Side-chain substitutions in a nanobody modelled against a Fis-like protein

A binder at this site must cover a helical surface where greasy and charged side chains lie close together. Burying the first kind is generally rewarding, while burying the second is costly unless a polar partner replaces the lost water. The target is a putative Fis-like DNA-binding protein from a Pseudomonadales bacterium, possibly one domain of it, and the binder is a nanobody. All structures and effects of sequence changes described here come from computational prediction, not measurement.

Target sequence: MAKKNISKAVRRTVEAYIADMEDQEITDLYELVLKEVEAPMLNSVLRHTGNNQSKTATMLGLSRGTLRKKLRKYRLL

Starting nanobody sequence: QVQLVESGGGSVQAGGSLRLSCAASGQTSKIAAMGWFRQAPGKEREGVAALSRLLKEAYYADSVKGRFTVSLDNAKNTVYLQMNSLKPEDTALYYCAASLGPDLLSNPDDPDTYWGQGTQVTVSA

Modelled complex:
Amino acid sequence: MAKKNISKAVRRTVEAYIADMEDQEITDLYELVLKEVEAPMLNSVLRHTGNNQSKTATMLGLSRGTLRKKLRKYRLL
Amino acid sequence: QVQLVESGGGSVQAGGSLRLSCAASGQTSKIAAMGWFRQAPGKEREGVAALSRLLKEAYYADSVKGRFTVSLDNAKNTVYLQMNSLKPEDTALYYCAASLGPDLLSNPDDPDTYWGQGTQVTVSA
Repeated sequence: MAKKNISKAVRRTVEAYIADMEDQEITDLYELVLKEVEAPMLNSVLRHTGNNQSKTATMLGLSRGTLRKKLRKYRLL
Repeated sequence: QVQLVESGGGSVQAGGSLRLSCAASGQTSKIAAMGWFRQAPGKEREGVAALSRLLKEAYYADSVKGRFTVSLDNAKNTVYLQMNSLKPEDTALYYCAASLGPDLLSNPDDPDTYWGQGTQVTVSA
């Protein structure tokens, strides 16, 4: 039975992307990967709290200011 | 800045096929998703198909699912739309779009979304 974990999924995605890019220069991989992780995490917790930003921030361990910055970044406001 | 150049539009009879291409140039390294929107006269612009750059998960409007296929060549920064079994209601101006976020279809009015000039697809009965 294959082990389900975030680290394995990230590794596979990164390795596939590097291979897919062949000899092309790769420069912004950190941000590309972070976007794929942060957006669905924020969405899931927001859904759970009924869009309650204070409770969402508490659950995520973020300040409210930090949460709002990330929500603006991903257009979830 | 990102520039998007579409090609492949045209006129076909119902039941025909067309393949659209869109090449991105400029600062493409931060593009997280690419896809296609369309706007018919007198109607709102609607999402047609998109996929994320890293995951290559494709999303389709219900009206085109099974007939259209989106694909992405990451090395060439080029997104394609293969349109089969075309119907007159597919007639529209088709726009290529690229987003710095992974969810292109949800936020088309985001200022971080880049647009092509559009390519006309006309399907006659």

Residues are numbered sequentially along each chain, not by an antibody scheme. Initially, the binder's CDR1 lies by target Asp28 and Lys35, CDR2 covers the helical surface around target Tyr17 and Leu32, and CDR3 reaches target Lys35 and Arg75. Each mutant is made from and compared with the working design, the best sequence so far.

The first mutant changes binder Arg53 to His and Leu54 to Met in CDR2. The arginine rests against target Tyr17, and the leucine sits among target Thr13, Tyr17, Leu32, Val33 and Glu36. Predicted binding is weaker, and the starting sequence is kept. No reliable binding geometry emerges. Methionine may fit the patch less snugly than branched leucine, or histidine may cover the tyrosine less well.

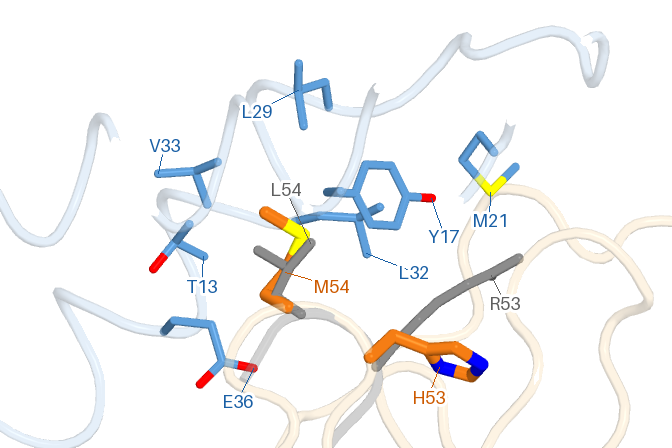
Binder Arg53 to His and Leu54 to Met near target Tyr17, Leu32 and Val33, with old side chains gray, new ones orange and target residues blue. The close-ups each come from a single predicted structure, whose polar contacts are dashed; the text counts only contacts that most of the models share.

Binder Lys56 to Arg alters a CDR2 residue that forms a salt bridge with target Asp20. The computed effect is neutral, so lysine stays. Arginine makes the same bridge, suggesting that either positive group serves.

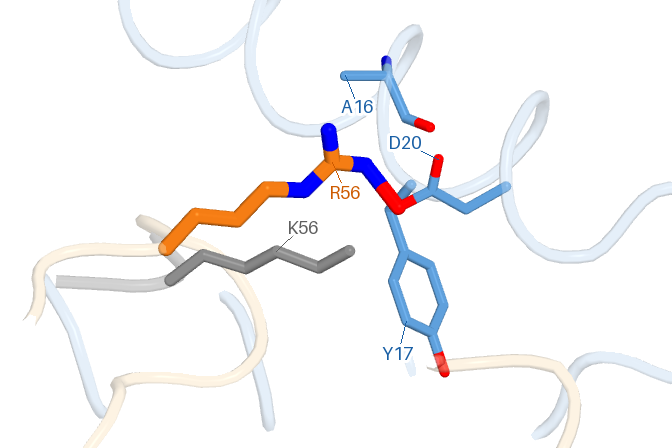
Binder Lys56 to Arg beside target Ala16, Tyr17 and Asp20.

Binder Arg53 to Gly is paired with Leu100 to Phe in CDR3. The arginine contacts target Tyr17, while the leucine's backbone hydrogen-bonds to target Lys35. The pair is computed to be highly unfavorable and is discarded. The complex cannot be modelled with confidence. Glycine removes the side chain that covers the tyrosine and loosens the loop, although the bulkier phenylalanine could also be responsible.

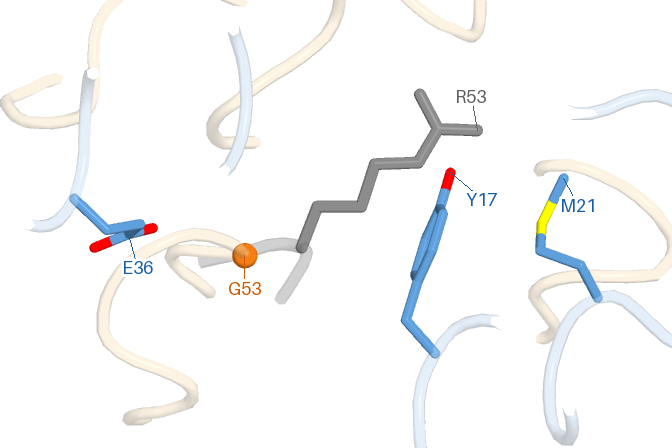
Binder Arg53 to Gly, overlaid on the earlier pose, with target Tyr17, Met21 and Glu36.

In CDR3, binder Asn107 to Leu accompanies Asp110 to Thr. The asparagine only grazes target Arg75, whereas the aspartate lies against it and forms a salt bridge. Predicted binding is stronger, and this mutant becomes the working design. Both new residues contact the arginine, and the bridge from position 110 is gone. Less polar neighbors may suit the arginine's hydrocarbon stem, with binder Asp112 still pairing with its charge.

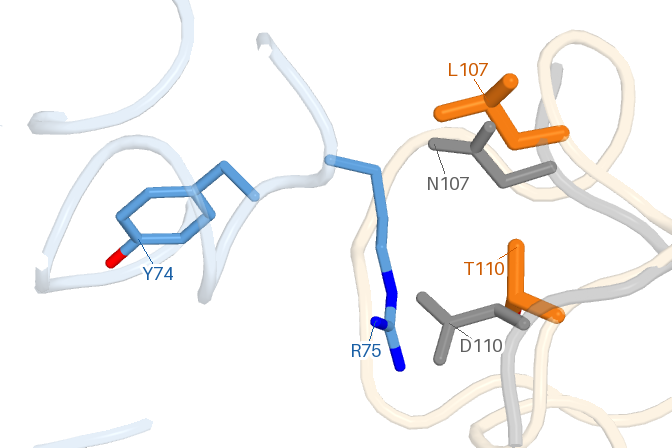
Binder Asn107 to Leu and Asp110 to Thr with target Tyr74 and Arg75.

Another mutant takes binder Leu54 to Tyr and Leu100 to Tyr. Leu54 occupies the patch around target Leu32 and Val33, and Leu100 makes the backbone hydrogen bond to target Lys35. Predicted binding is much weaker, so both leucines remain. The nanobody finds no convincing placement. A rigid ring with a hydroxyl may be too large for the patch, though position 100 may share the blame.

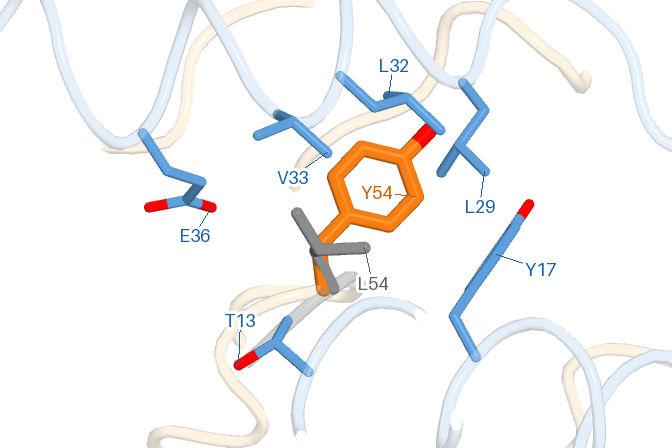
Binder Leu54 to Tyr, overlaid on the earlier pose, among target Thr13, Tyr17, Leu32, Val33 and Glu36.

Binder Ser29 to Tyr in CDR1 comes with Arg53 to Lys. The serine sits against target Asp28 and hydrogen-bonds to it, and the arginine lies on target Tyr17. This combination is computed to be strongly unfavorable and is dropped. Its geometry is too uncertain to read contacts from. Tyrosine cannot put its hydroxyl where serine does, and lysine lacks arginine's flat guanidinium group, so either could matter.

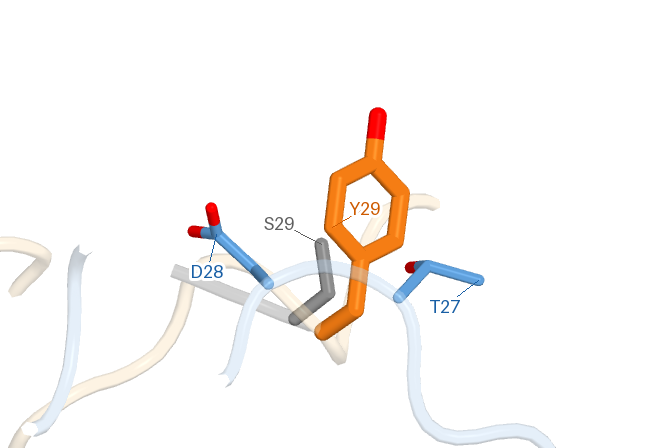
Binder Ser29 to Tyr near target Thr27 and Asp28.

Binder Ile31 to Pro changes a CDR1 residue in marginal contact with target Leu32, while Lys56 to Tyr changes the partner of target Asp20. Much weaker binding is predicted, and neither is kept. No dependable complex results. Proline may distort CDR1, and tyrosine cannot supply the charge for a salt bridge.

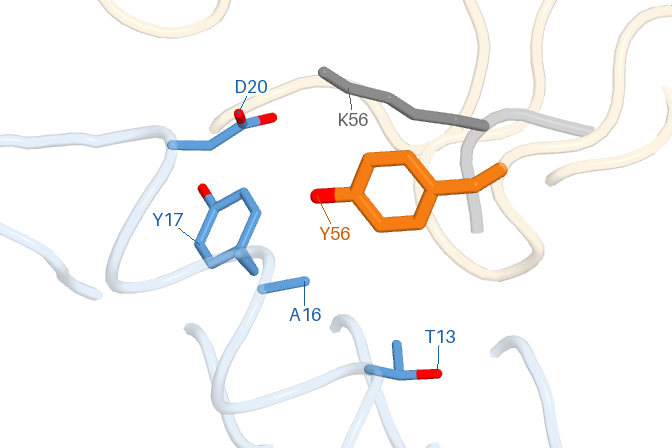
Binder Lys56 to Tyr, overlaid on the earlier pose, near target Ala16, Tyr17 and Asp20.

Binder Lys30 to Tyr is combined with Leu100 to Gly. The lysine touches target Asp28, and both old residues hydrogen-bond through their backbones to target Lys35. The computed effect is very unfavorable, leaving the working design unchanged. The binding mode is unresolved. Backbone bonds depend on loop shape, which added bulk in CDR1 or added flexibility in CDR3 might disturb.

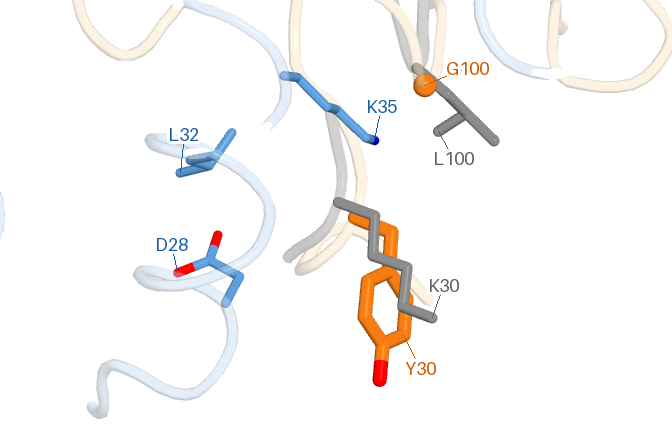
Binder Lys30 to Tyr and Leu100 to Gly around target Asp28, Leu32 and Lys35.

Binder Gly101 to Leu adds a side chain at a CDR3 position with no consistent target contact. The substitution is computed to be favorable and joins the working design. The leucine settles against target Tyr74. As the only change, it accounts for the gain, probably by covering aromatic surface that glycine leaves bare.

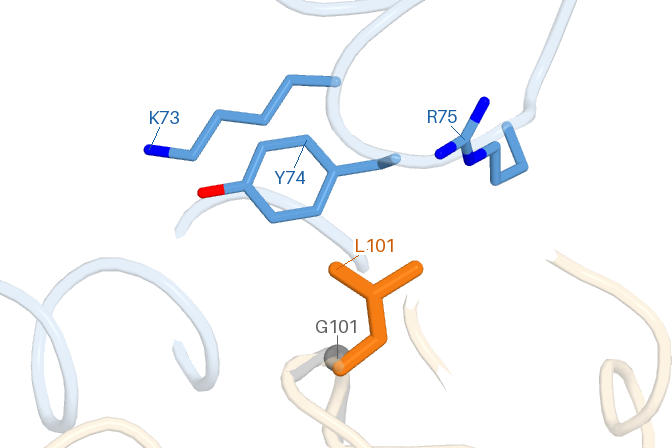
Binder Gly101 to Leu beside target Lys73, Tyr74 and Arg75.

Binder Leu55 to Asn in CDR2 is made with Asp112 to Tyr in CDR3. The leucine leans on target Glu36, and the aspartate forms a salt bridge with target Arg75. Predicted binding is weaker, and the mutant is set aside. Asparagine scarcely reaches the glutamate, and tyrosine finds no stable partner. Losing the packing, the charge pair or both plausibly explains the decline.

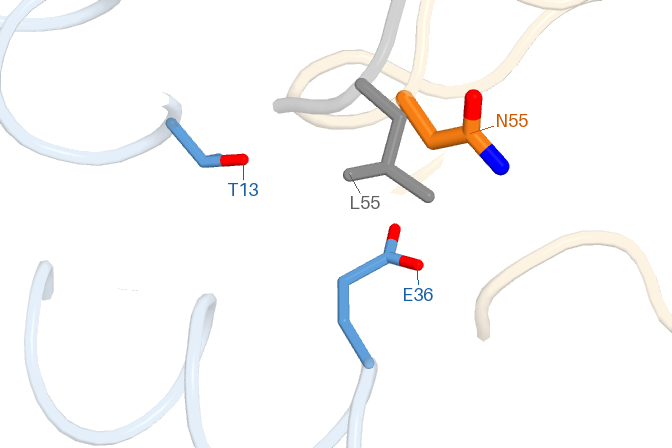
Binder Leu55 to Asn with target Thr13 and Glu36.

Binder Lys56 to Tyr returns, now with Leu101 to Tyr. The old residues pair with target Asp20 and contact target Tyr74, respectively. The result is computed to be unfavorable and is not retained. Tyr101 spreads over target Lys35, Lys73 and Tyr74, but Tyr56 makes no lasting contact, and binder framework residue Asn74 loses its hydrogen bond to target Asp20. Losing both partners of that aspartate may outweigh the broader CDR3 contact.

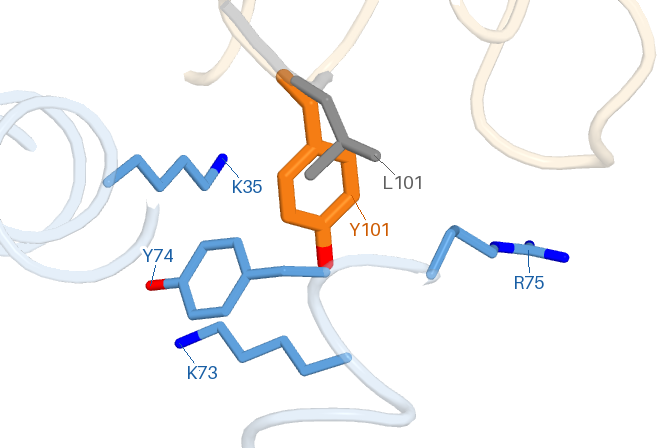
Binder Leu101 to Tyr among target Lys35, Lys73, Tyr74 and Arg75.

Within CDR2, binder Leu54 to Arg and Lys56 to Glu replace the residue on the target's Leu32 and Val33 patch and the one bridging to target Asp20. Predicted binding is far weaker, and both are rejected. No trustworthy arrangement is found. On the earlier geometry, one would put a charge on a largely nonpolar surface and the other would set two acids together, both likely penalties.

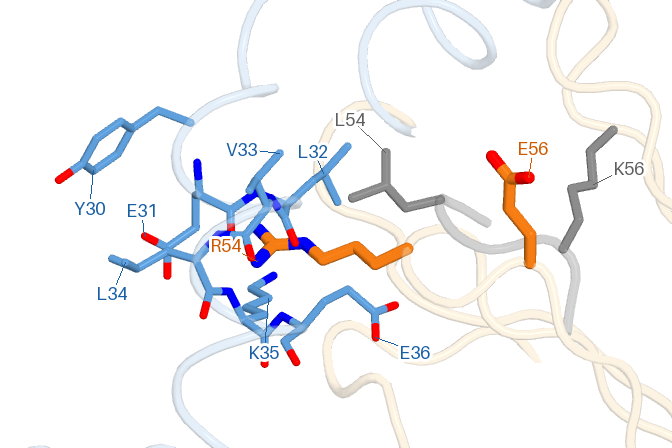
Binder Leu54 to Arg and Lys56 to Glu, overlaid on the earlier pose, with target Leu32, Val33, Lys35 and Glu36.

Binder Ser52 to Tyr in CDR2 accompanies Thr110 to Tyr. The serine brushes target Glu36, and the threonine contacts target Arg75. The two are computed to be markedly unfavorable, so the working design stands. Each tyrosine keeps its predecessor's contact, while binder Leu101 gains target Arg75 and binder Leu55 loses target Glu36. These modest shifts do not explain so large a decline.

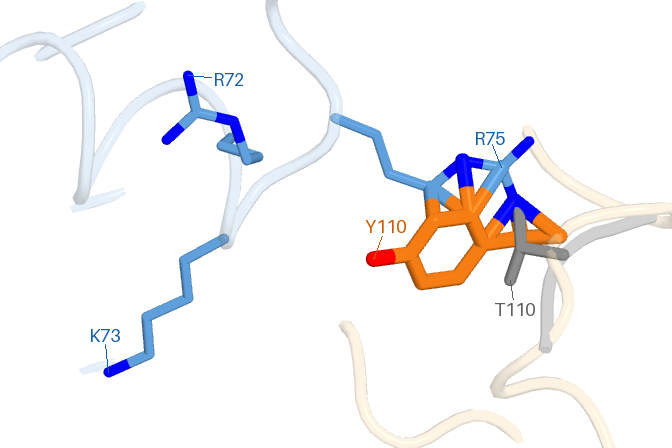
Binder Thr110 to Tyr near target Arg72, Lys73 and Arg75.

Binder Lys56 to Arg is tested again on the current working design, where the lysine still pairs with target Asp20. Predicted binding is essentially unchanged, and lysine is retained. Arginine keeps the bridge and adds a hydrogen bond to the backbone of target Ala16, while binder Ser52 gains one to target Glu36. The extra bonds may merely replace bonds to water.

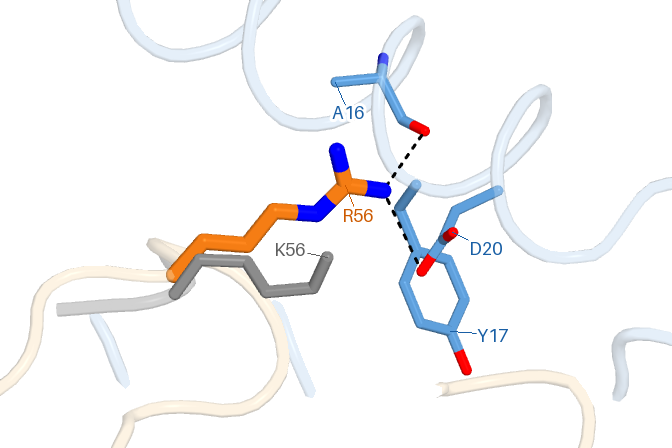
Binder Lys56 to Arg with target Ala16, Tyr17 and Asp20.

Binder Ser29 to Asn is paired with Leu107 to Ile. The serine hydrogen-bonds to target Asp28, and the leucine by now makes only a glancing contact with target Tyr74. The change is computed to be about neutral and is not adopted. Asparagine shifts its bond and packing to target Thr27, isoleucine touches target Arg75, and binder Lys30 loses its backbone bond to target Lys35. These exchanges appear to balance.

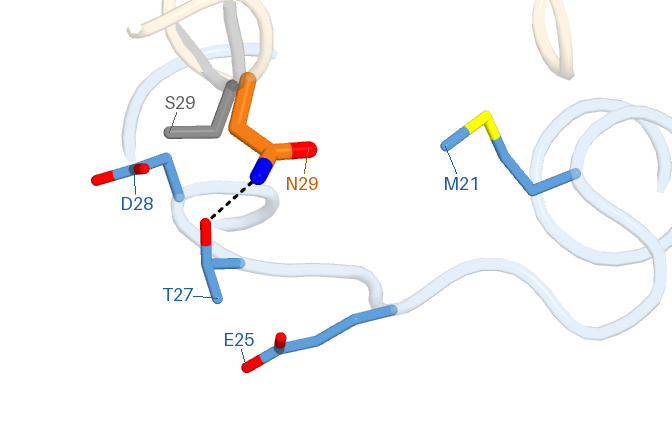
Binder Ser29 to Asn near target Thr27 and Asp28.

Binder Leu101 to Arg and Asp112 to Ser replace the CDR3 residues that cover target Tyr74 and pair with target Arg75. Predicted binding falls sharply, and the mutant is discarded. Arg101 touches both target residues and hydrogen-bonds to the tyrosine's backbone, but brings its charge close to target Arg75, while Ser112 makes no persistent contact. Trading attraction for repulsion is the likely cause.

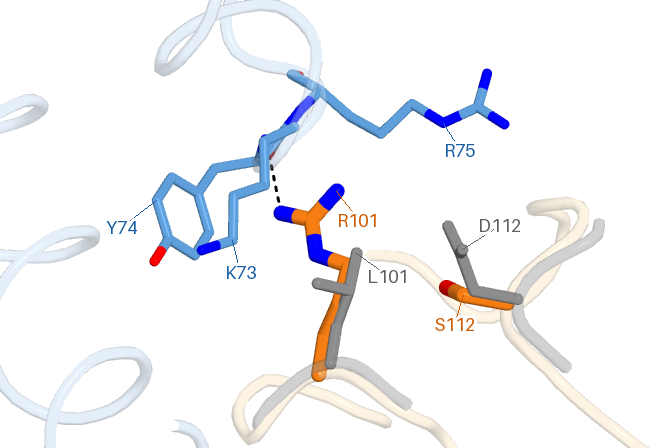
Binder Leu101 to Arg and Asp112 to Ser around target Lys73, Tyr74 and Arg75.

Binder Ala32 to Val in CDR1 comes with Ser106 to Lys in CDR3. The alanine lightly touches target Leu32, Lys35 and Glu36, and the serine has no regular target contact. Stronger binding is predicted, and both enter the working design. Neither new residue adds a contact, though binder Pro102 now reaches target Ala39 and binder Lys30 loses its backbone bond to target Lys35. A subtle repositioning of the loops is possible, but the contacts give no clear explanation.

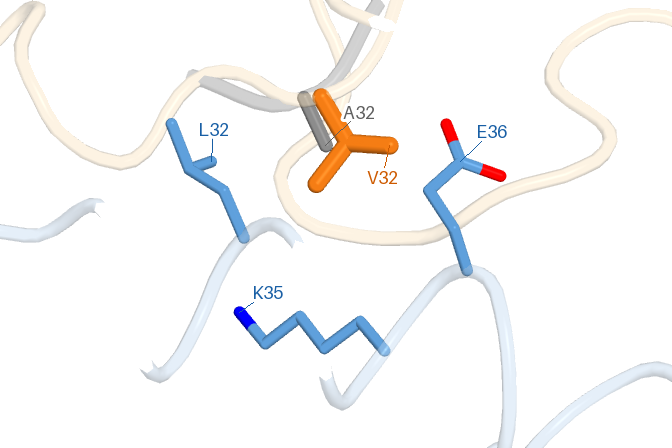
Binder Ala32 to Val beside target Leu32, Lys35 and Glu36.

Binder Leu55 to Phe and Thr110 to Met enlarge the side chains resting on target Glu36 and Arg75. The pair is computed to be unfavorable and is left out. Phenylalanine adds target Thr13 and methionine stays on the arginine, but binder framework residue Ala75 loses target Met21. The extra bulk may tilt the nanobody away from that contact.

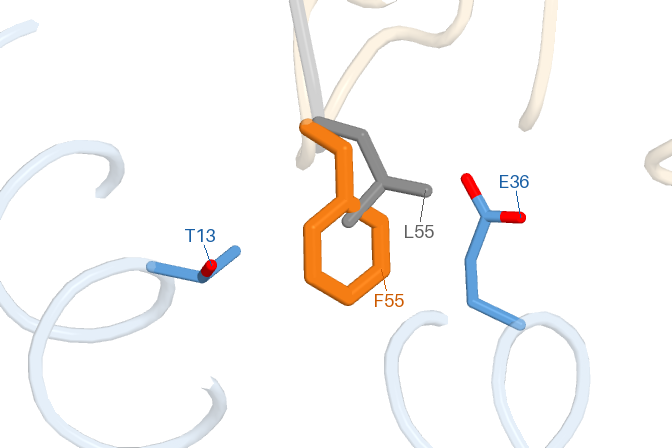
Binder Leu55 to Phe with target Thr13 and Glu36.

The best design overall carries binder Ala32 to Val, Gly101 to Leu, Ser106 to Lys, Asn107 to Leu and Asp110 to Thr. Its predicted binding is much stronger than the starting sequence's, with moderate confidence in the modelled interface.

Final nanobody sequence: QVQLVESGGGSVQAGGSLRLSCAASGQTSKIVAMGWFRQAPGKEREGVAALSRLLKEAYYADSVKGRFTVSLDNAKNTVYLQMNSLKPEDTALYYCAASLLPDLLKLPDTPDTYWGQGTQVTVSA

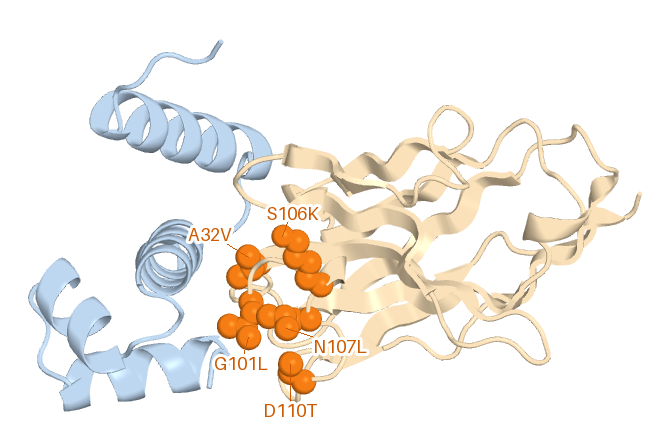
The final complex, with the target pale blue, the binder pale orange and side chains that differ from the start as orange spheres.

The predictions favor preserving the CDR2 contacts: leucine at binder position 54 on the target's Tyr17, Leu32 and Val33 patch, arginine at 53 against target Tyr17, leucine at 55 on target Glu36, and lysine or arginine at 56 facing target Asp20. The binder's framework supports these through Asn74 and Ala75, and a small polar residue at binder position 29 suits target Thr27 and Asp28. In CDR3 they favor leucine at 100, whose backbone engages target Lys35, leucine at 101 on target Tyr74, and compact Thr110 with acidic Asp112 around target Arg75.

The predictions disfavor large aromatics replacing existing contacts, glycine at binder positions 53 and 100, loss of the charge pairs at 56 and 112, and like charges beside target Asp20 or Arg75. These cautions rest on paired substitutions, so individual blame is uncertain. The best isolated evidence for a predicted gain is a moderately sized hydrophobic side chain covering target Tyr74.